# Shaping a nanobody against ribosome hibernation promoting factor

The site on ribosome hibernation promoting factor mixes acidic and amide groups with tyrosine rings and aliphatic side chains. A binder has to cover the nonpolar patches while giving the polar groups hydrogen-bond partners.

Target: MQIQITGRHLEVTPALKQYVDEKLSKLDNHFDHIIAARVILSVEKGKQMAEAVINVPGTEFVAKSDSQDMYATIDMLQDKLDAQVRKHKQKLKDHRAERPEAEALMADDEVVDIDEER

Starting nanobody: QVQLVESGGGLVQAGGSLRLSCAASGSTNNINEMGWYRQAPGKERELVAAISPVGNTIYADSVKGRFTISRDNAKNTVYLQMNSLKPEDTAVYYCNFHGPQSETEDGFSETYWGKGTPVTVSS

Folding the sequences together gives this model.
Amino acid sequence: MQIQITGRHLEVTPALKQYVDEKLSKLDNHFDHIIAARVILSVEKGKQMAEAVINVPGTEFVAKSDSQDMYATIDMLQDKLDAQVRKHKQKLKDHRAERPEAEALMADDEVVDIDEER
Amino acid sequence: QVQLVESGGGLVQAGGSLRLSCAASGSTNNINEMGWYRQAPGKERELVAAISPVGNTIYADSVKGRFTISRDNAKNTVYLQMNSLKPEDTAVYYCNFHGPQSETEDGFSETYWGKGTPVTVSS
């Protein structure tokens, strides 16, 4: 995963970069073919804020977090993104395990492949 | 202005320990990140460890499990306990402080560097 990090009103130190890299690299373990990650770290009126957009084929995961400590904010950001990735991955598993029931589709041709029971 | 005073470096045999200290002098509030970097001859300066105001830490892979960073916010001081030292740890060690966060023109926090304290680990 390639991660682009931008700072607004703060210097992105090597420590912050390494922290973001380590925390977000765990998302690669859950989802193949992550196209890109963009992270913005910012400070405003004492709030340490982070936001990220994770691009994968066909969708995006977006999260925002803030706290009084940038490292903690990045931890919260990773937790929110991880939850989205797991939820998305579970949806994909559910669709593969279930065959679409015959539904009232307004289509010219209805073709339903019936494989195995599950 | 903030001045950083480092101490604790020196010569030590492999397997030994050293403890580095770095204190900030001058008027400064809300020091954000404190950290240690090192530069070996012929190499780029690299991160060793950093610590946030609330104690969250990050370490370079090469020192994980051997080095421990800590800070005393009341004294604006950062420490680096270096155990199980190896000849590869030989370098000049620099402390680095970031902050306070400024609301001036760019909003960037100020960055401070120490002069460095040499550490030599003999085989």

All structures and outcomes here are computational predictions and may not reflect real binding. Numbering runs sequentially along each chain, not by an antibody scheme. Mutations are always in the binder, and each candidate is compared with the template, the best design so far.

## E33G/A50I

Q: How does E33G/A50I compare with the template?

A: It probably underperforms. In CDR1, E33 hydrogen-bonds to target T13 and Y71, which a glycine cannot do through a side chain. A50 in CDR2 only grazes target A15 and Y71. The candidate has no reliable pose, so lost bonds and crowding are both just possibilities.

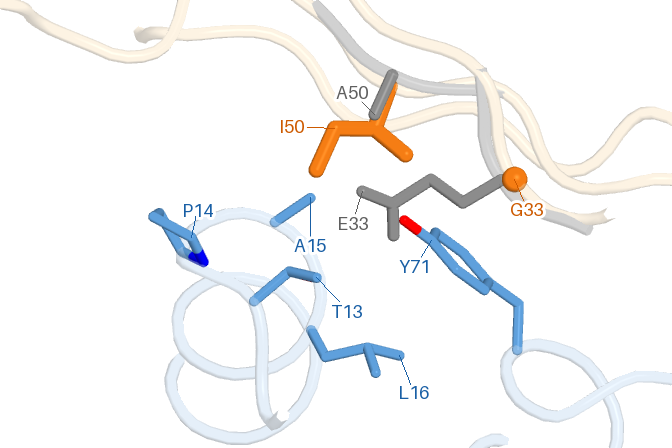
E33G/A50I laid onto the template's pose near target T13, A15 and Y71, with old side chains gray, new ones orange and target residues blue. Throughout, dashed lines are the polar contacts of just the one model drawn; only those that persist from model to model count as bonds in the text.

## S52R/H98S

Q: Is S52R/H98S predicted to bind better, worse or the same?

A: Far worse. S52 in CDR2 hydrogen-bonds to target D69 and lies against Y71, while H98 in CDR3 rests on target T13. Arginine may be too long despite its complementary charge, and serine offers less surface than histidine. No dependable pose emerges to check either idea.

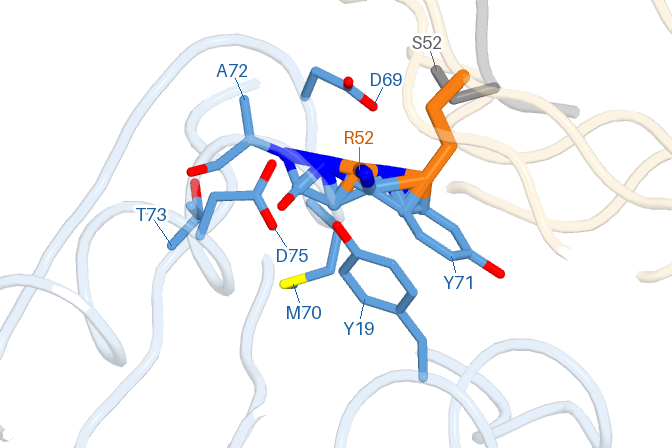
S52R near target D69, M70 and Y71.

## A50V/G107S

Q: Does A50V/G107S hurt predicted binding?

A: Yes, severely. G107 in CDR3 only brushes target H9 and L10, and the candidate cannot be placed confidently. Both larger residues at position 50 accompany losses, suggesting limited room, though neither is tested alone.

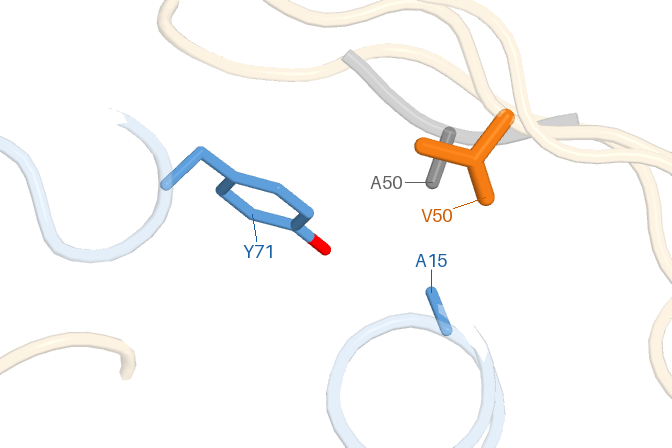
A50V near target A15 and Y71.

## N56D/D106I

Q: How does N56D/D106I fare against the template?

A: It probably falls short. N56 in CDR2 lies against target Y71, and D106 in CDR3 hardly reaches target H9. A new negative charge near target D69 and D75 could be repelled, but the pose is too uncertain to tell.

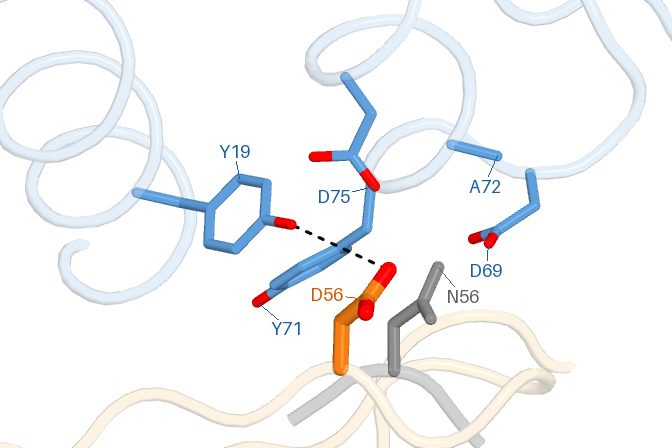
N56D near target D69, Y71 and D75.

## S52Q/P53F

Q: Is S52Q/P53F expected to be better, worse or the same?

A: Much worse, with no trustworthy pose. The mutations remove the S52 hydroxyl that bonds to target D69 and the rigid proline that skims it. Both longer replacements for S52 accompany large losses, so a compact side chain may matter here.

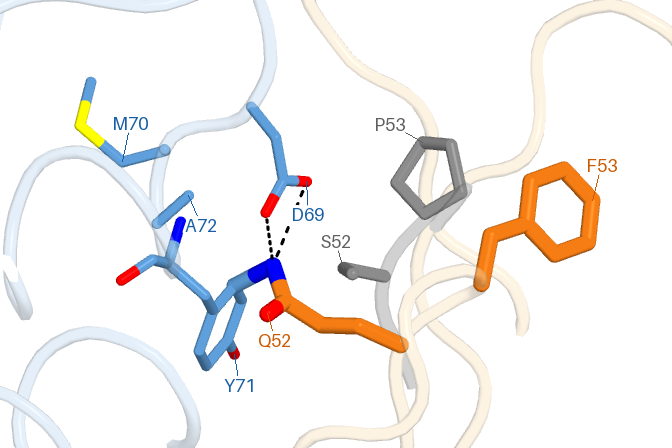
S52Q/P53F near target D69, Y71 and A72.

## V54I/N56G

Q: Does V54I/N56G weaken modelled binding?

A: No, it helps, and this candidate becomes the template. I54 in CDR2 packs against target D69 as valine did, while G56 gives up most of the contact with target Y71. The contacts do not explain the gain.

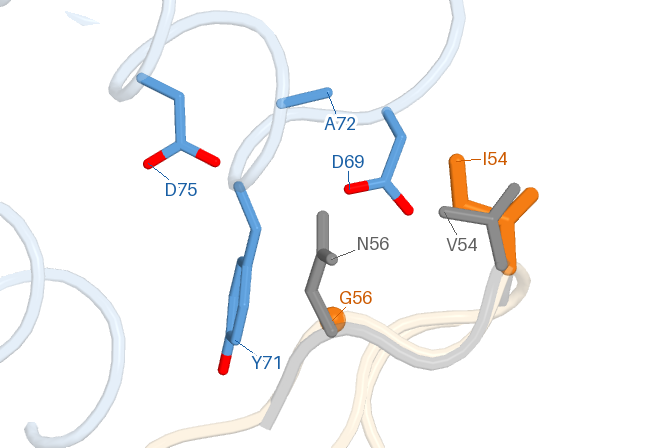
V54I/N56G near target D69 and Y71.

## S102I/T111N

Q: How does S102I/T111N measure up?

A: It probably outperforms the template, and both CDR3 mutations carry forward. Position 102 has no persistent target contact before or after, and position 111 only grazes target E11 in both models. The reason for the gain is unclear.

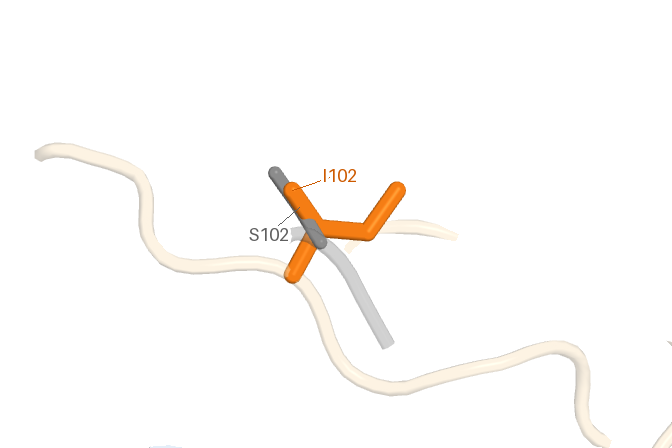
S102I, with no target residue close enough to draw.

## N32I/P100I

Q: Is predicted binding better, worse or the same with N32I/P100I?

A: Far better, making this the new template. P100 in CDR3 has no stable contact, whereas I100 packs against target V43 and Q48. In CDR1, N32 only brushes target Q48, while I32 also lightly touches L10, L16, V43 and M70.

The binder's I31 backbone gains a hydrogen bond to target Q48, and binder E33 shifts its packing from target T13 to L16 and Y71. The isoleucines plausibly cover a nonpolar patch together, but their contributions cannot be separated.

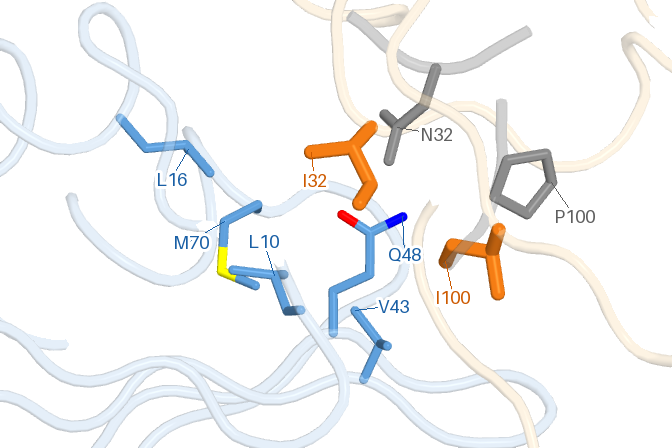
N32I/P100I near target L10, L16, V43, Q48 and M70.

## T57Y/I58T

Q: Does T57Y/I58T harm predicted binding?

A: No, it is essentially unchanged, so the template stays. In CDR2, either residue at 57 just skims target Y19 and Y71. I58 packs against target A15, Q18, Y19, E22 and Y71, whereas T58 keeps A15 and hydrogen-bonds to Q18 and E22. Binder D61 also no longer sits near the like-charged target E22. Polar gains may offset lost packing.

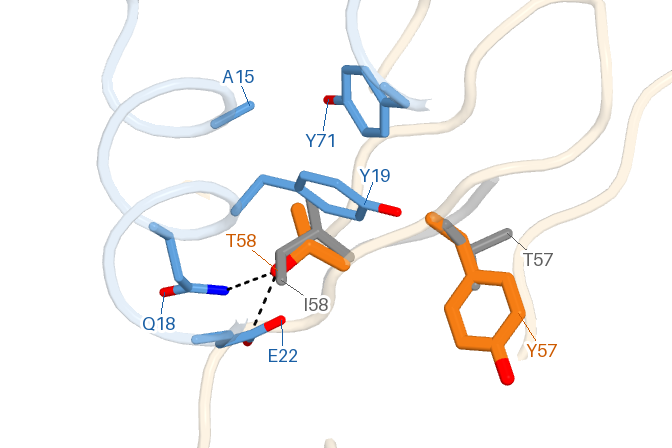
T57Y/I58T near target Q18, Y19, E22 and Y71.

## G56M/S109N

Q: How does G56M/S109N compare with the template?

A: It probably underperforms by a wide margin, and the pose shifts. Where G56 only grazes target Y71, M56 packs against A15, Q18 and Y19. In CDR3, N109 keeps serine's contacts with target L10 and the E11 backbone but loses the backbone-to-backbone hydrogen bond with H9.

Despite new contacts elsewhere, the bonds from binder I31 to target Q48 and from binder E33 to target Y71 disappear. Methionine's bulk may displace the nanobody, though either mutation could be responsible.

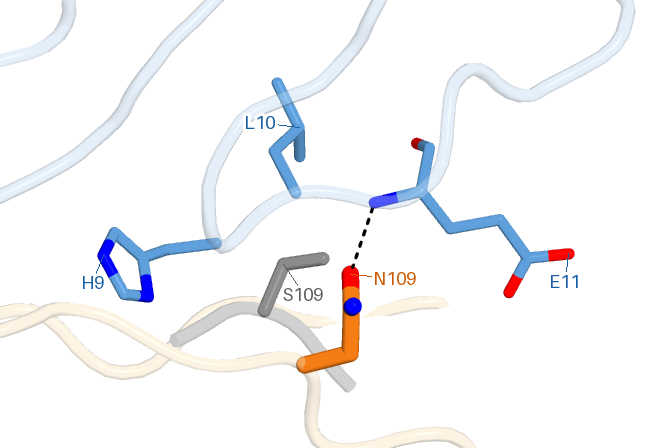
S109N near target H9, L10 and E11.

## T57S/G107A

Q: Is T57S/G107A computed to be better, worse or the same?

A: About the same, and it is not adopted. S57 remains peripheral, like threonine. A107 packs against target V43 and E44, where glycine only brushes H9 and V43. Binder I32 gains packing on target L10, but binder I58 loses target Y71, so the changes may cancel.

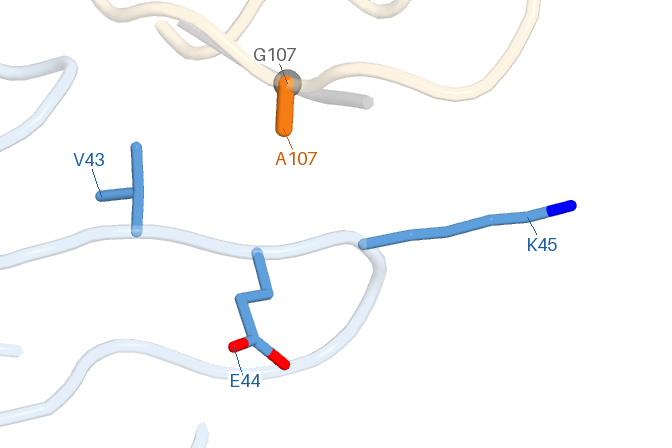
G107A near target V43, E44 and K45.

## I58V/F108Y

Q: Does I58V/F108Y hurt expected binding?

A: No, it changes little, and the template stands. The shorter V58 keeps target A15, Q18 and Y19 but loses E22 and Y71, while binder I54 picks up target A72. Either aromatic ring at 108 in CDR3 rests on target H9. Isoleucine's full reach at 58 seems dispensable.

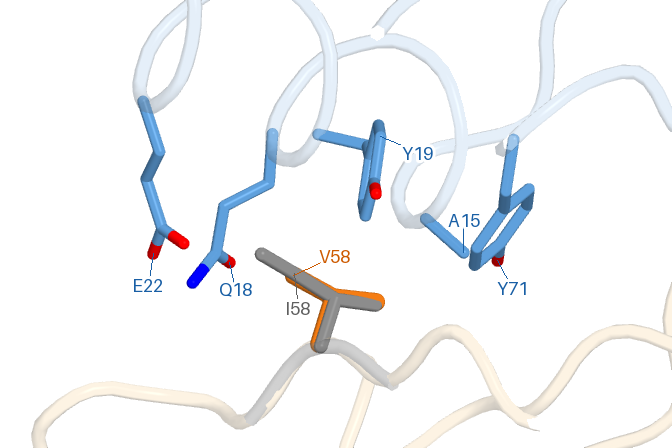
I58V near target A15, Q18, Y19, E22 and Y71.

## E33I/N111L

Q: How does E33I/N111L fare against the template?

A: It probably does worse. I33 still touches target Y71 but loses the hydrogen bonds to T13 and Y71 and the packing on L16. In this template N111 hydrogen-bonds to target E11, whereas L111 only packs against E11 and T13. Nearby packing also rearranges. Nonpolar side chains likely leave these polar groups short of partners, which fits the E33G result too.

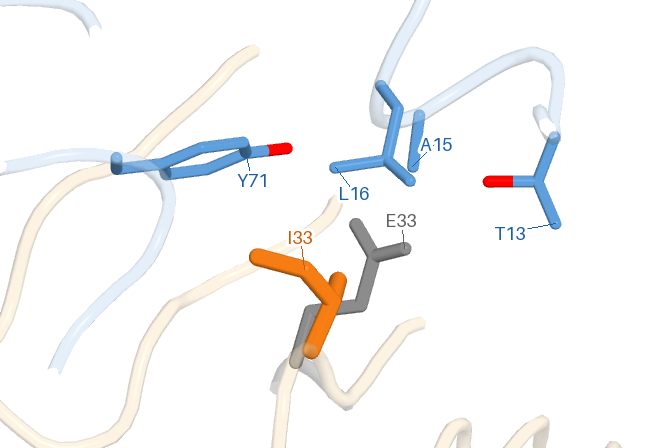
E33I near target T13, L16 and Y71.

## I31N/P53A

Q: Is I31N/P53A predicted to be better, worse or the same?

A: Roughly the same, so the template remains. N31 loses the backbone hydrogen bond to target Q48, and A53 skims target D69 as proline does. Binder I54 loses its backbone bond to target D69, while binder I32 gains packing on target L10. Neither bond appears essential.

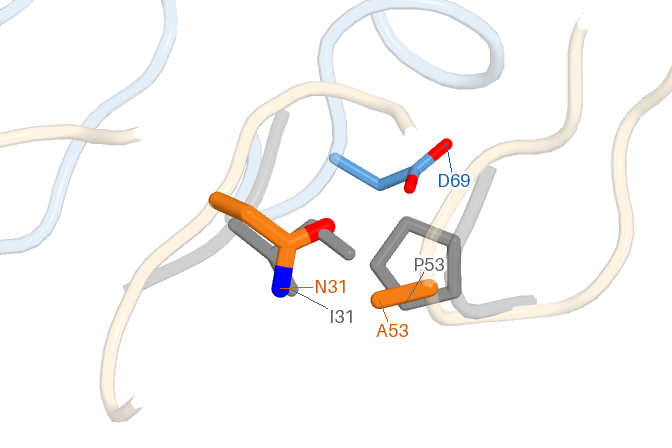
I31N/P53A with target D69.

## I54G/S109W

Q: Does I54G/S109W reduce predicted binding?

A: No, it stays about level, and neither mutation is kept. G54 loses packing on target D69 but retains the backbone bond. W109 keeps the backbone bond with target H9 and trades L10 and E11 for V43, E44 and Q48. Binder I100 loses its packing on target V43 and Q48, so tryptophan may simply take over that patch.

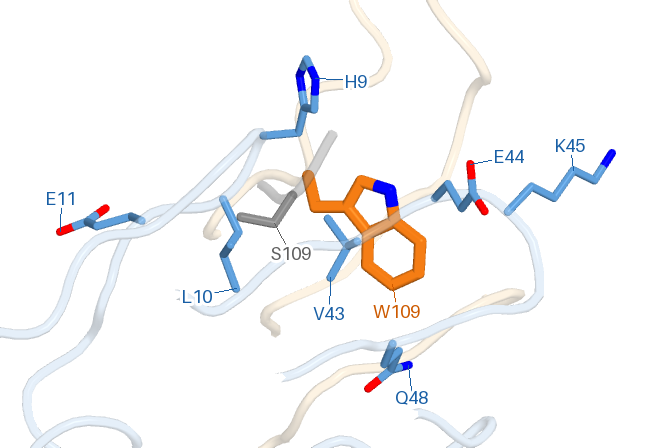
S109W near target H9, V43, E44 and Q48.

## G56N/S109G

Q: How does G56N/S109G measure up?

A: It probably matches the template, which stays. N56 packs against target Y19 and Y71 and hydrogen-bonds to D75, far more contact than glycine makes. G109 loses target L10 and E11 but holds the backbone bond with H9. Serine, tryptophan and glycine all preserve that bond, unlike asparagine, so it may matter more than the side chain.

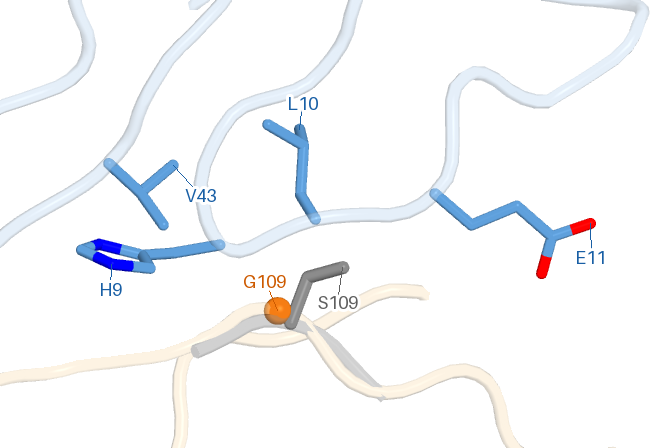
S109G near target H9, L10 and E11.

## What this target wants from a binder

The best design carries N32I/V54I/N56G/P100I/S102I/T111N. It is predicted to bind far better than the starting nanobody, with a confidently modelled interface.

Final nanobody: QVQLVESGGGLVQAGGSLRLSCAASGSTNNIIEMGWYRQAPGKERELVAAISPIGGTIYADSVKGRFTISRDNAKNTVYLQMNSLKPEDTAVYYCNFHGIQIETEDGFSENYWGKGTPVTVSS

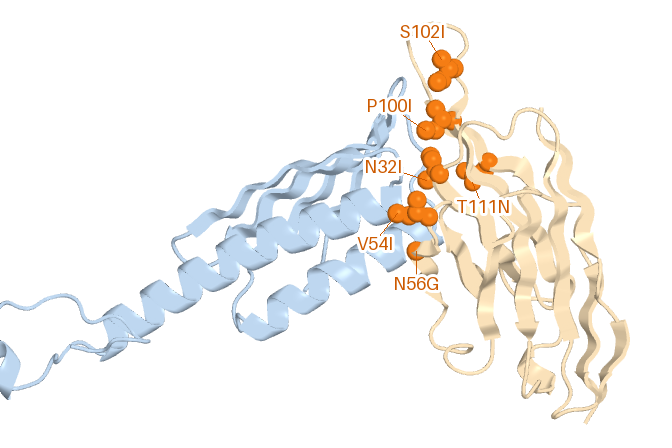
The final complex, with the target pale blue, the binder pale orange and side chains that differ from the start as orange spheres.

The predictions favor a polar center, with binder E33 bonding to target T13 and Y71 and a compact S52 bonding to target D69. Beside it, they favor nonpolar side chains at binder 32 and 100, toward target V43 and Q48. In CDR3, the backbone at 109 pairs with target H9, N111 bonds to target E11, H98 covers target T13, and I102 now rests on target K45.

Binder Y37, L47 and I58 cover the target helix around P14, A15 and Q18, with valine or threonine also tolerated at 58. Binder K64 forms a salt bridge with target E22, although the framework is never varied.

The predictions disfavor removing the carboxylate at binder 33, enlarging 50 or 52, and placing aspartate or methionine at 56, where glycine or asparagine fits. Because every mutation comes paired with another, these preferences remain inferences.